# A nanobody on the helices of a HEAT repeat protein

An aspartate stands out on the helical surface of this HEAT repeat protein from Methanobrevibacter: it is an acid among lysines, and two loops of the starting nanobody meet over it. Every structure and binding outcome described here comes from computation rather than experiment.

Target sequence: MKLSELFKGSSDFEEKSKEVDCIADLDILKEIAKSDPDYRIRMKAVMRISDDPFLNDIVLNDSNRNVKIAALDNLTNQKYLEGIAKSHPNSHVRIYAIDKIEDESVLNYIAENDSNRSVKDAALKKIKKIM

Starting nanobody: EVQLVESGGGLVQPGRSLTLSCAASGFIDIPNTMGWYRQAPGKQRELVAAIRGRRTLYADSVKGRFTISRDNAKNSIYLQMNSLRPEDTALYYCALRRGTLLDTGEDSVDYWGQGTQVTVSS

Folding the sequences together gives this model.
Amino acid sequence: MKLSELFKGSSDFEEKSKEVDCIADLDILKEIAKSDPDYRIRMKAVMRISDDPFLNDIVLNDSNRNVKIAALDNLTNQKYLEGIAKSHPNSHVRIYAIDKIEDESVLNYIAENDSNRSVKDAALKKIKKIM
Amino acid sequence: EVQLVESGGGLVQPGRSLTLSCAASGFIDIPNTMGWYRQAPGKQRELVAAIRGRRTLYADSVKGRFTISRDNAKNSIYLQMNSLRPEDTALYYCALRRGTLLDTGEDSVDYWGQGTQVTVSS
Repeated sequence: MKLSELFKGSSDFEEKSKEVDCIADLDILKEIAKSDPDYRIRMKAVMRISDDPFLNDIVLNDSNRNVKIAALDNLTNQKYLEGIAKSHPNSHVRIYAIDKIEDESVLNYIAENDSNRSVKDAALKKIKKIM
Repeated sequence: EVQLVESGGGLVQPGRSLTLSCAASGFIDIPNTMGWYRQAPGKQRELVAAIRGRRTLYADSVKGRFTISRDNAKNSIYLQMNSLRPEDTALYYCALRRGTLLDTGEDSVDYWGQGTQVTVSS
């Protein structure tokens, strides 16, 4: 699916997207983030929220992987990130959480114990990170 | 189709500053990393800086001199380049990719800009 086709076929999305961009009330943004039927609209709302308990709930409970990852991108609390990295059922979500982990001992635990090769590799790569 | 348009390149003297800009067209419905790569004559394209959410990554050669930033409302990233040196001379490309900050190779890039030339010369 091409991004241009999504925009082209979504005039309702275009109007809702502009409306979401104008919303300053955090309670309204949170309602949209939890309940809008269009994941693209939920994702736009989530990208504007920095409330870590709320974002953690989205990571655990939204039906759409991209919305979960958008929430994870805004999470900063290491305890939430560590819990997601160790235990989230989706390996892609675990890999994205690992990218944000600061505690090397947690990364070593994941590298030794995760059942998924790609997750273990991501933890090892994060430990060895050199730019 | 996503299009990336760079601007802000030019000729400057050593020690001066430039700001590069990159605007992405359209809404991108996946979380993504954006960044800047550069290619000097006769060299391979290399990562300069990347940003995902509030997190940033810099090549060692530019740390402390360059700053990447992102404006999600404008779908744009910027590269503030201070204390420019002749070895910073290169074609600078905006890039967008789906991968994490750990994926720094150019093979992970989904979309490239056309590039903007930066030349640092007295």

Residues are numbered sequentially along each chain, without an antibody scheme. The aspartate is target D99, approached by the binder's CDR2 and CDR3, which also contact target Y96. CDR2 extends to target D73, while CDR1 lies across a patch that includes target Y39, R40, M43, I69 and A70.

## Around target M43 and D73

The first mutant carries I28M in CDR1, where the isoleucine only grazes target M43. Its predicted binding outperforms that of the starting design, and it becomes the best design so far. The methionine is just as peripheral, but binder F27 now meets target M43, and binder R54 rests on target S50 and pairs with target D52. Hydrogen bonds to target Y96 and D99 are lost, so the benefit may come from a resettling of the loops.

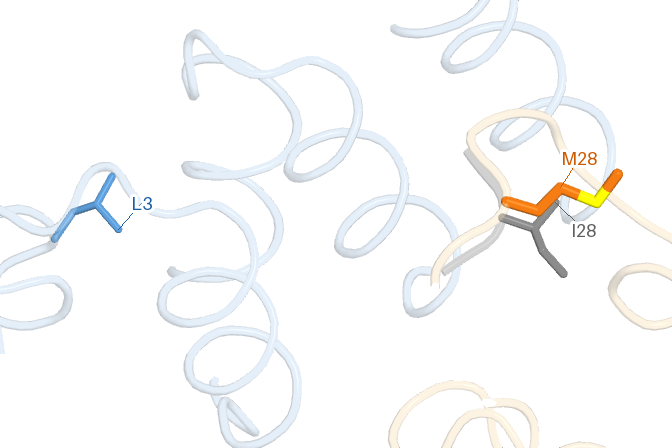
Replacement I28M with target L3, with the old side chain in gray, the new one in orange and the target in blue. The close-ups each come from a single predicted structure, whose polar contacts are dashed; the text follows the consensus of the predictions, so the two can differ.

G53A/L102S alters a CDR2 glycine that skims target D73 and N74, and a CDR3 leucine lying against target K129. Modelled binding rises, and both replacements are carried forward. Binder A53 packs against D73, while binder S102 keeps the K129 contact and hydrogen-bonds to target D99. The lost bonds to target Y96 and D99 return, and binder R54 gives up its new contacts. The methyl and the hydroxyl could each help, but their effects cannot be separated.

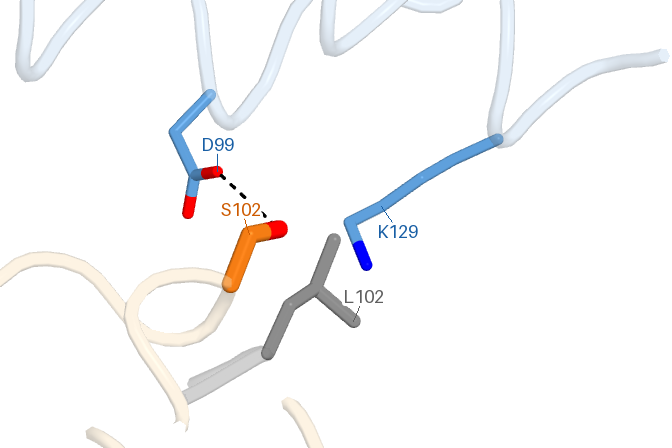
Replacement L102S with target D99 and K129.

A53L enlarges the alanine that now sits against target D73. Owing to this replacement, the complex is predicted to weaken, so alanine stays. The leucine still touches D73 and binder S102 adds a backbone bond to target D99, but binder F27 loses contact with target R40. A bulky group here may nudge the nanobody enough to disturb CDR1.

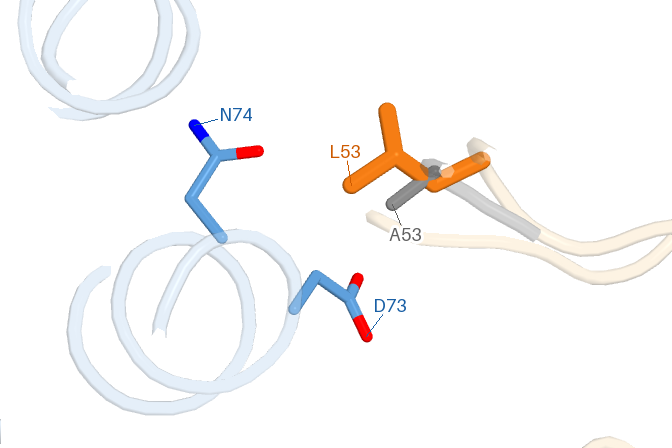
Replacement A53L with target D73 and N74.

## CDR1 and the CDR3 backbone

In D29W/L101R, the original CDR1 aspartate hydrogen-bonds to target Y39 and lies against Y39 and R40, while the CDR3 leucine bonds through its backbone to target D99. Of the two, the best design so far and this mutant, the better predicted binder is by far the former. The mutant has no reliable bound model. Removing an acid beside an arginine could be costly, as could adding positive charge to a lysine-rich region.

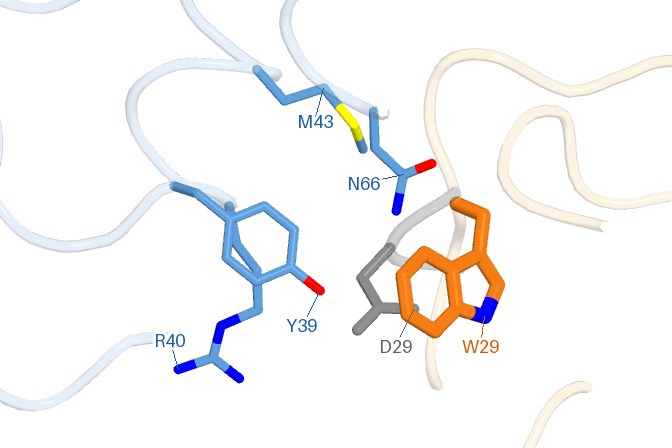
Replacement D29W, laid onto the earlier design's pose, with target Y39, R40, M43 and N66.

F27W/T100I/L101K changes the phenylalanine resting on target F13 and R40, the threonine against target Y96 and D99, and the same CDR3 leucine. For computed binding, the combination is severely detrimental, and it is set aside. No trustworthy pose emerges to show why. Like the preceding mutant, it puts a positive charge at binder position 101, which raises a suspicion without isolating a cause.

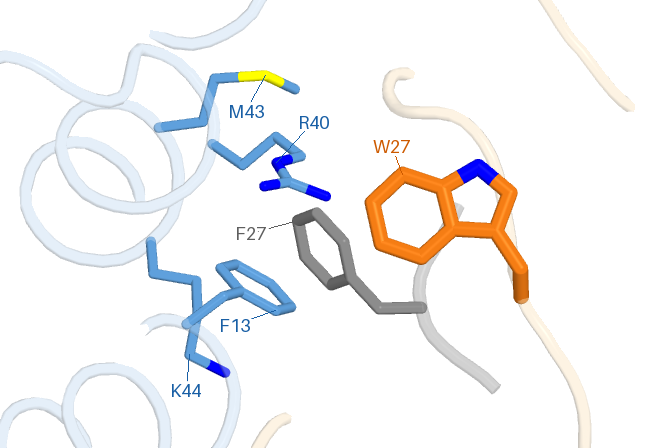
Replacement F27W with target F13, R40, M43 and K44.

R98Q removes the charge from a CDR3 residue whose backbone hydrogen-bonds to target Y96. The prediction is that it probably makes no real difference to affinity, and arginine is retained. Glutamine makes the same bond, which suggests that the main chain supplies the useful contact here.

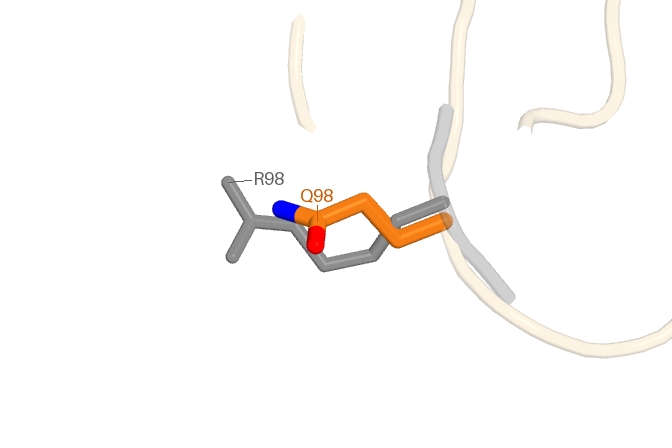
Replacement R98Q, with no target residue near enough to be drawn.

## The CDR2 arginines and the CDR1 proline

R55L replaces a CDR2 arginine that forms a salt bridge with target D99, hydrogen-bonds to its backbone and leans on target K100, close to the like charge of target K126. In the model, this mutant's binding underperforms that of the best design so far, and it is not kept. Leucine preserves only the K100 contact. The polar links to D99 appear to be worth more than any relief from repulsion.

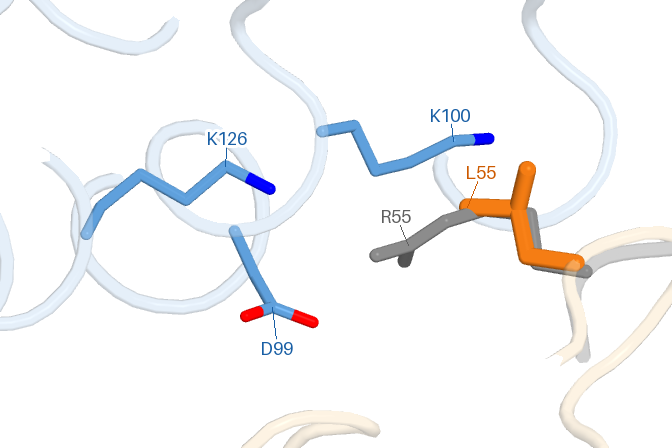
Replacement R55L with target D99, K100 and K126.

P31S exchanges the CDR1 proline nestled among target M43, N66, I69 and A70. Predicted binding drops, and proline remains. Serine only brushes target M43, A70 and D73, binder D29 slips off target R40, and the backbone bond to target Y96 passes from binder R98 to G99. The compact ring probably both fills this largely nonpolar spot and steadies the loop, which a flexible polar residue does less well.

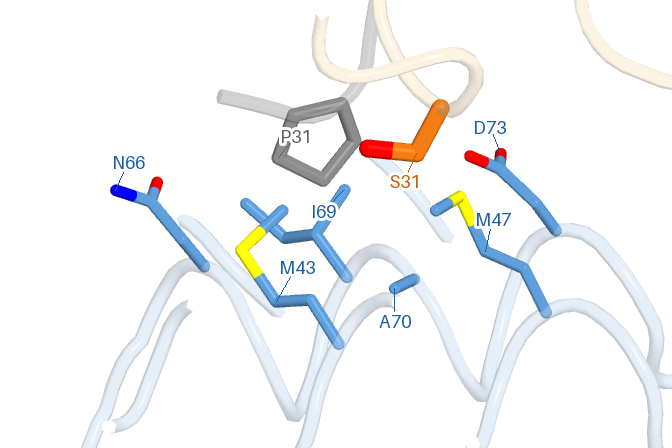
Replacement P31S with target M43, M47, N66, I69, A70 and D73.

R55Y/R98L removes both the arginine paired with target D99 and the one whose backbone bonds to target Y96. With these replacements the modelled complex weakens sharply, and neither is adopted. The nanobody cannot be placed with confidence. Loss of the salt bridge may contribute, but R55L loses it at a smaller cost, so the tyrosine or the leucine at 98 probably adds a penalty of its own.

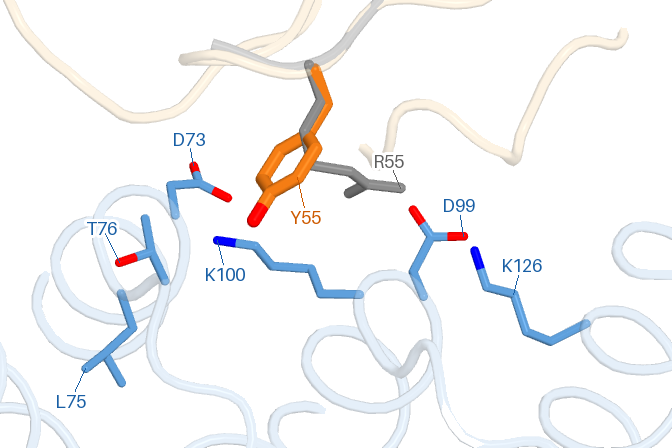
Replacement R55Y, laid onto the earlier design's pose, with target D73, L75, T76, D99, K100 and K126.

R52Y changes a CDR2 arginine that lies against target D73 and Y96 and forms a salt bridge with D73. Between the mutant and the best design so far, the latter is expected to bind much better. No dependable pose is found for the mutant. Arginine offers a flexible stem for packing and a charged tip for the aspartate, and a rigid, neutral ring presumably cannot do both jobs.

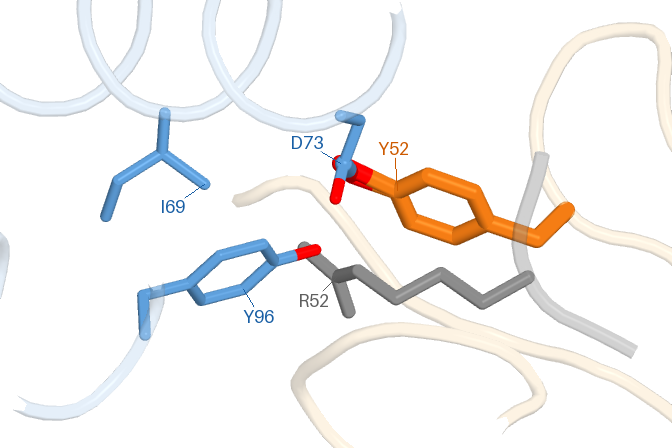
Replacement R52Y with target I69, D73 and Y96.

M28L/D29Y/P31K rewrites the methionine grazing target M43, the aspartate bonded to target Y39 and the proline seated by target I69 and A70. For predicted binding, the set is highly detrimental, and CDR1 stays as it was. There is no credible bound structure to inspect. Losing the proline is already unfavorable in P31S, and losing the acid beside target R40 may compound the harm.

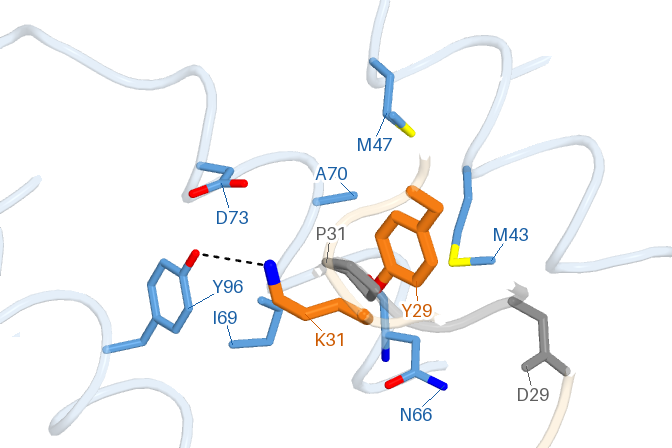
Replacements P31K and D29Y with target M43, M47, N66, I69, A70, D73 and Y96.

## Over target D99 and beside target N66

R55N/T100R alters the arginine paired with target D99 and the threonine resting on target Y96 and D99. The computed result reads as a probable loss of affinity, so the pair is left behind. Binder N55 hydrogen-bonds to target K100 but lets go of D99, while binder R100 spreads over target I95, Y96 and D99, near the positive charge of target K125. Binder R54 gains a hydrogen bond to target N74, and binder L101 loses its backbone bond to D99. An arginine arriving from CDR3 apparently does not stand in for the one in CDR2.

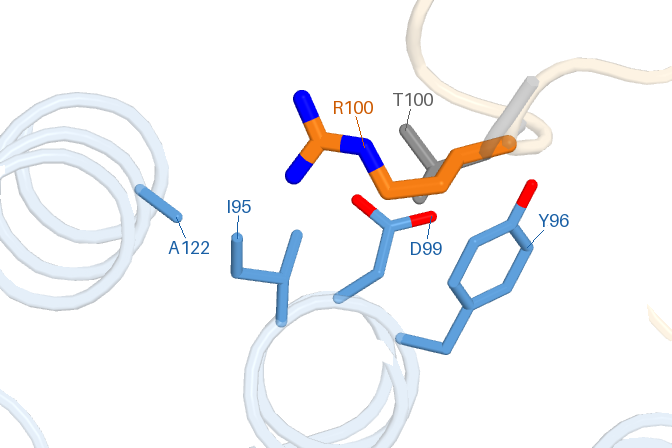
Replacement T100R with target I95, Y96, D99 and A122.

I30Y/R55W puts aromatic rings in place of the CDR1 isoleucine against target N66 and the arginine paired with target D99. The mutant's predicted binding parallels that of the best design so far, which keeps its place. Binder Y30 lightly touches target M43 and N66. Binder W55 leaves D99, hydrogen-bonds to the backbone of target D73 and lies on target T76 and K100, and the bond to target Y96 shifts from binder R98 to G99. The tryptophan's contacts may offset the missing salt bridge, or the tyrosine may compensate.

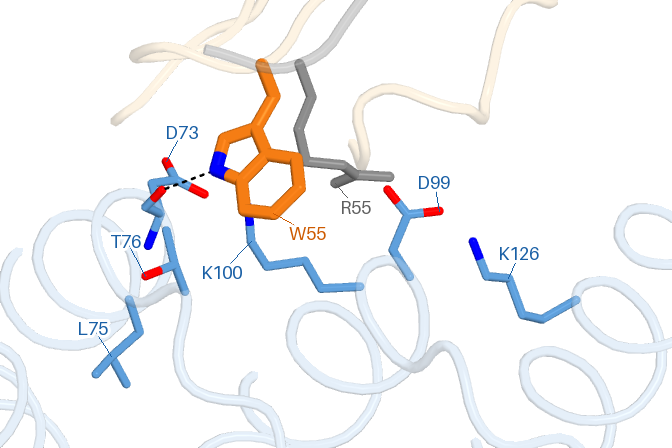
Replacement R55W with target D73, L75, T76, D99, K100 and K126.

M28I/I30F/T100I returns the methionine near target M43 to isoleucine, and also changes the isoleucine on target N66 and the threonine on target Y96 and D99. Computed binding rises, making this the best design so far. Binder I28 and F30 touch the target only lightly, and binder I100 has the same partners as the threonine, so the contacts do not explain the gain. Isoleucine may suit the Y96 ring better, but no replacement can be credited alone. The result does suggest that T100I by itself does not account for the failure of F27W/T100I/L101K.

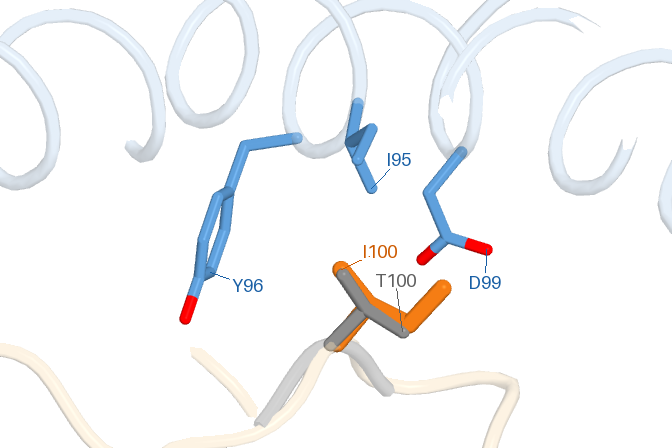
Replacement T100I with target I95, Y96 and D99.

## The patch between target Y39 and A70

P31Y places a large aromatic residue where the proline fits against target M43, N66, I69 and A70. Owing to this change, the complex is expected to weaken greatly, and proline is kept. No convincing pose remains. Whereas serine seems to underfill this spot, tyrosine probably overfills it, and both give up proline's restraint on the backbone.

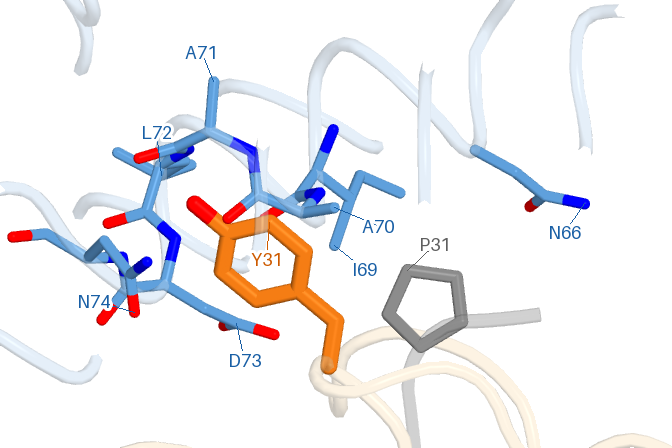
Replacement P31Y, laid onto the earlier design's pose, with target N66, I69, A70, D73 and their neighbors.

D29L replaces the aspartate that hydrogen-bonds to target Y39, lies against Y39 and R40, and bonds through its backbone to target N66. Of the two designs, the better predicted binder by a wide margin is the best design so far. The mutant yields no reliable complex. Leucine is branched much like aspartate but has no charge or side-chain acceptor, so the carboxylate's chemistry is probably what matters.

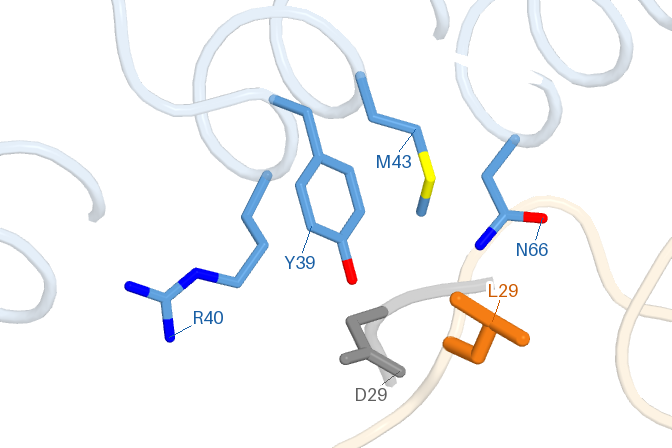
Replacement D29L, laid onto the earlier design's pose, with target Y39, R40, M43 and N66.

D29N/R52L/S102T changes that same aspartate, the arginine paired with target D73, and the serine that hydrogen-bonds to target D99 and K129. For modelled binding, the combination is strongly detrimental and is not carried forward. Its bound arrangement is uncertain. Neutralizing binder positions 29 and 52 is a plausible cause, given the single replacements there, but whether asparagine alone would be tolerated remains open.

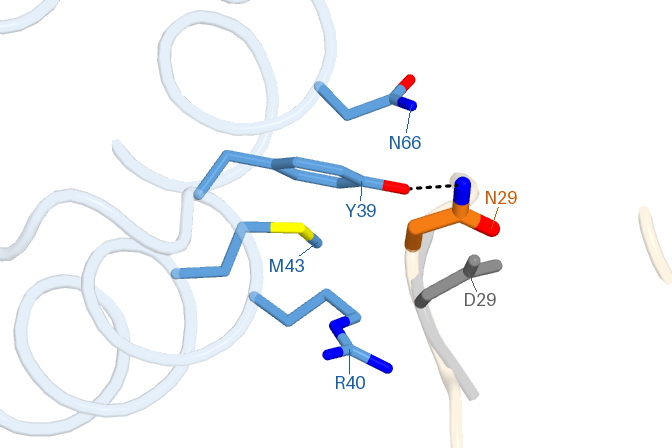
Replacement D29N with target Y39, R40, M43 and N66.

D29S/P31L shortens the aspartate at target Y39 and R40 and swaps the proline at target I69 and A70 for leucine. The prediction points to a probable large loss of affinity, and the mutant is rejected. The nanobody adopts a different pose, with binder S29 skimming target I32 and S35, and binder L31 against target K16, E19 and I32. The move suggests that the original pair helps locate CDR1 on its patch.

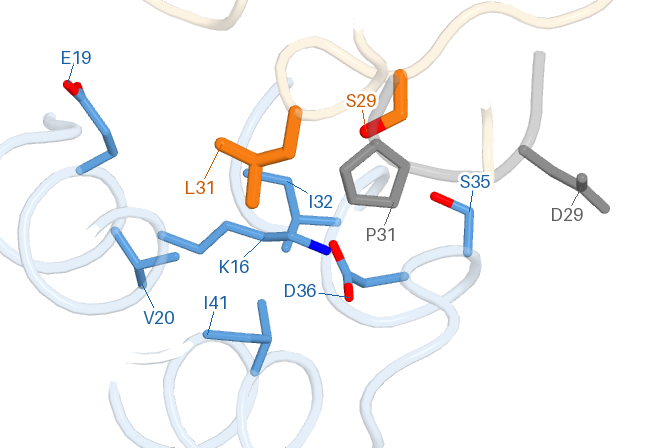
Replacements P31L and D29S, with the old binder laid onto the new pose, among target residues including K16, E19, I32 and S35.

## The interface as a whole

The best design overall differs from the start by I30F/G53A/T100I/L102S. It is predicted to bind far better than the starting nanobody, and its interface is modelled with confidence.

Final nanobody: EVQLVESGGGLVQPGRSLTLSCAASGFIDFPNTMGWYRQAPGKQRELVAAIRARRTLYADSVKGRFTISRDNAKNSIYLQMNSLRPEDTALYYCALRRGILSDTGEDSVDYWGQGTQVTVSS

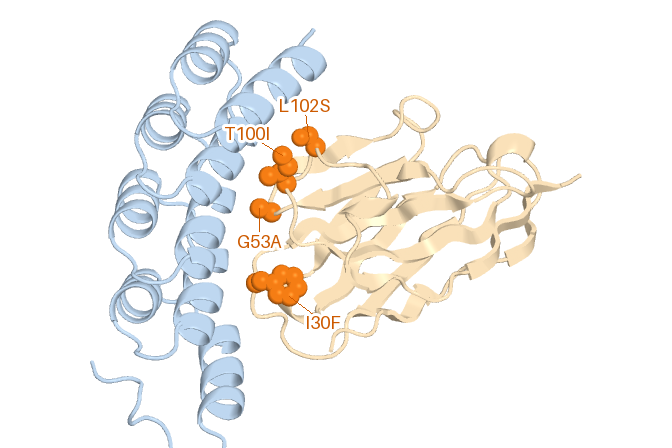
The final complex, with the target in pale blue, the binder in pale orange and the side chains that differ from the start as orange spheres.

The predictions favor an interface carried by binder D29, P31 and R52: an acid beside target Y39 and R40, a compact ring against target M43, I69 and A70, and a long cation spanning target D73 and Y96. Binder F27 adds aromatic packing by target F13, although it is never varied alone. At binder position 55, arginine paired with target D99 is preferred to leucine, and tryptophan is a possible alternative when accompanied by I30Y.

Around this core, the favored residues are a small alanine at binder position 53 with a hydrogen-bonding serine at 102, and hydrophobic phenylalanine and isoleucine at 30 and 100, though these gains are seen only in combination. Binder positions 98 and 101 bond to the target through their backbones, and 98 accepts glutamine. The predictions argue against bulk at 31 or 53, against giving up the proline at 31 or the charges at 29 and 52, and, more tentatively, against a positive charge at 101.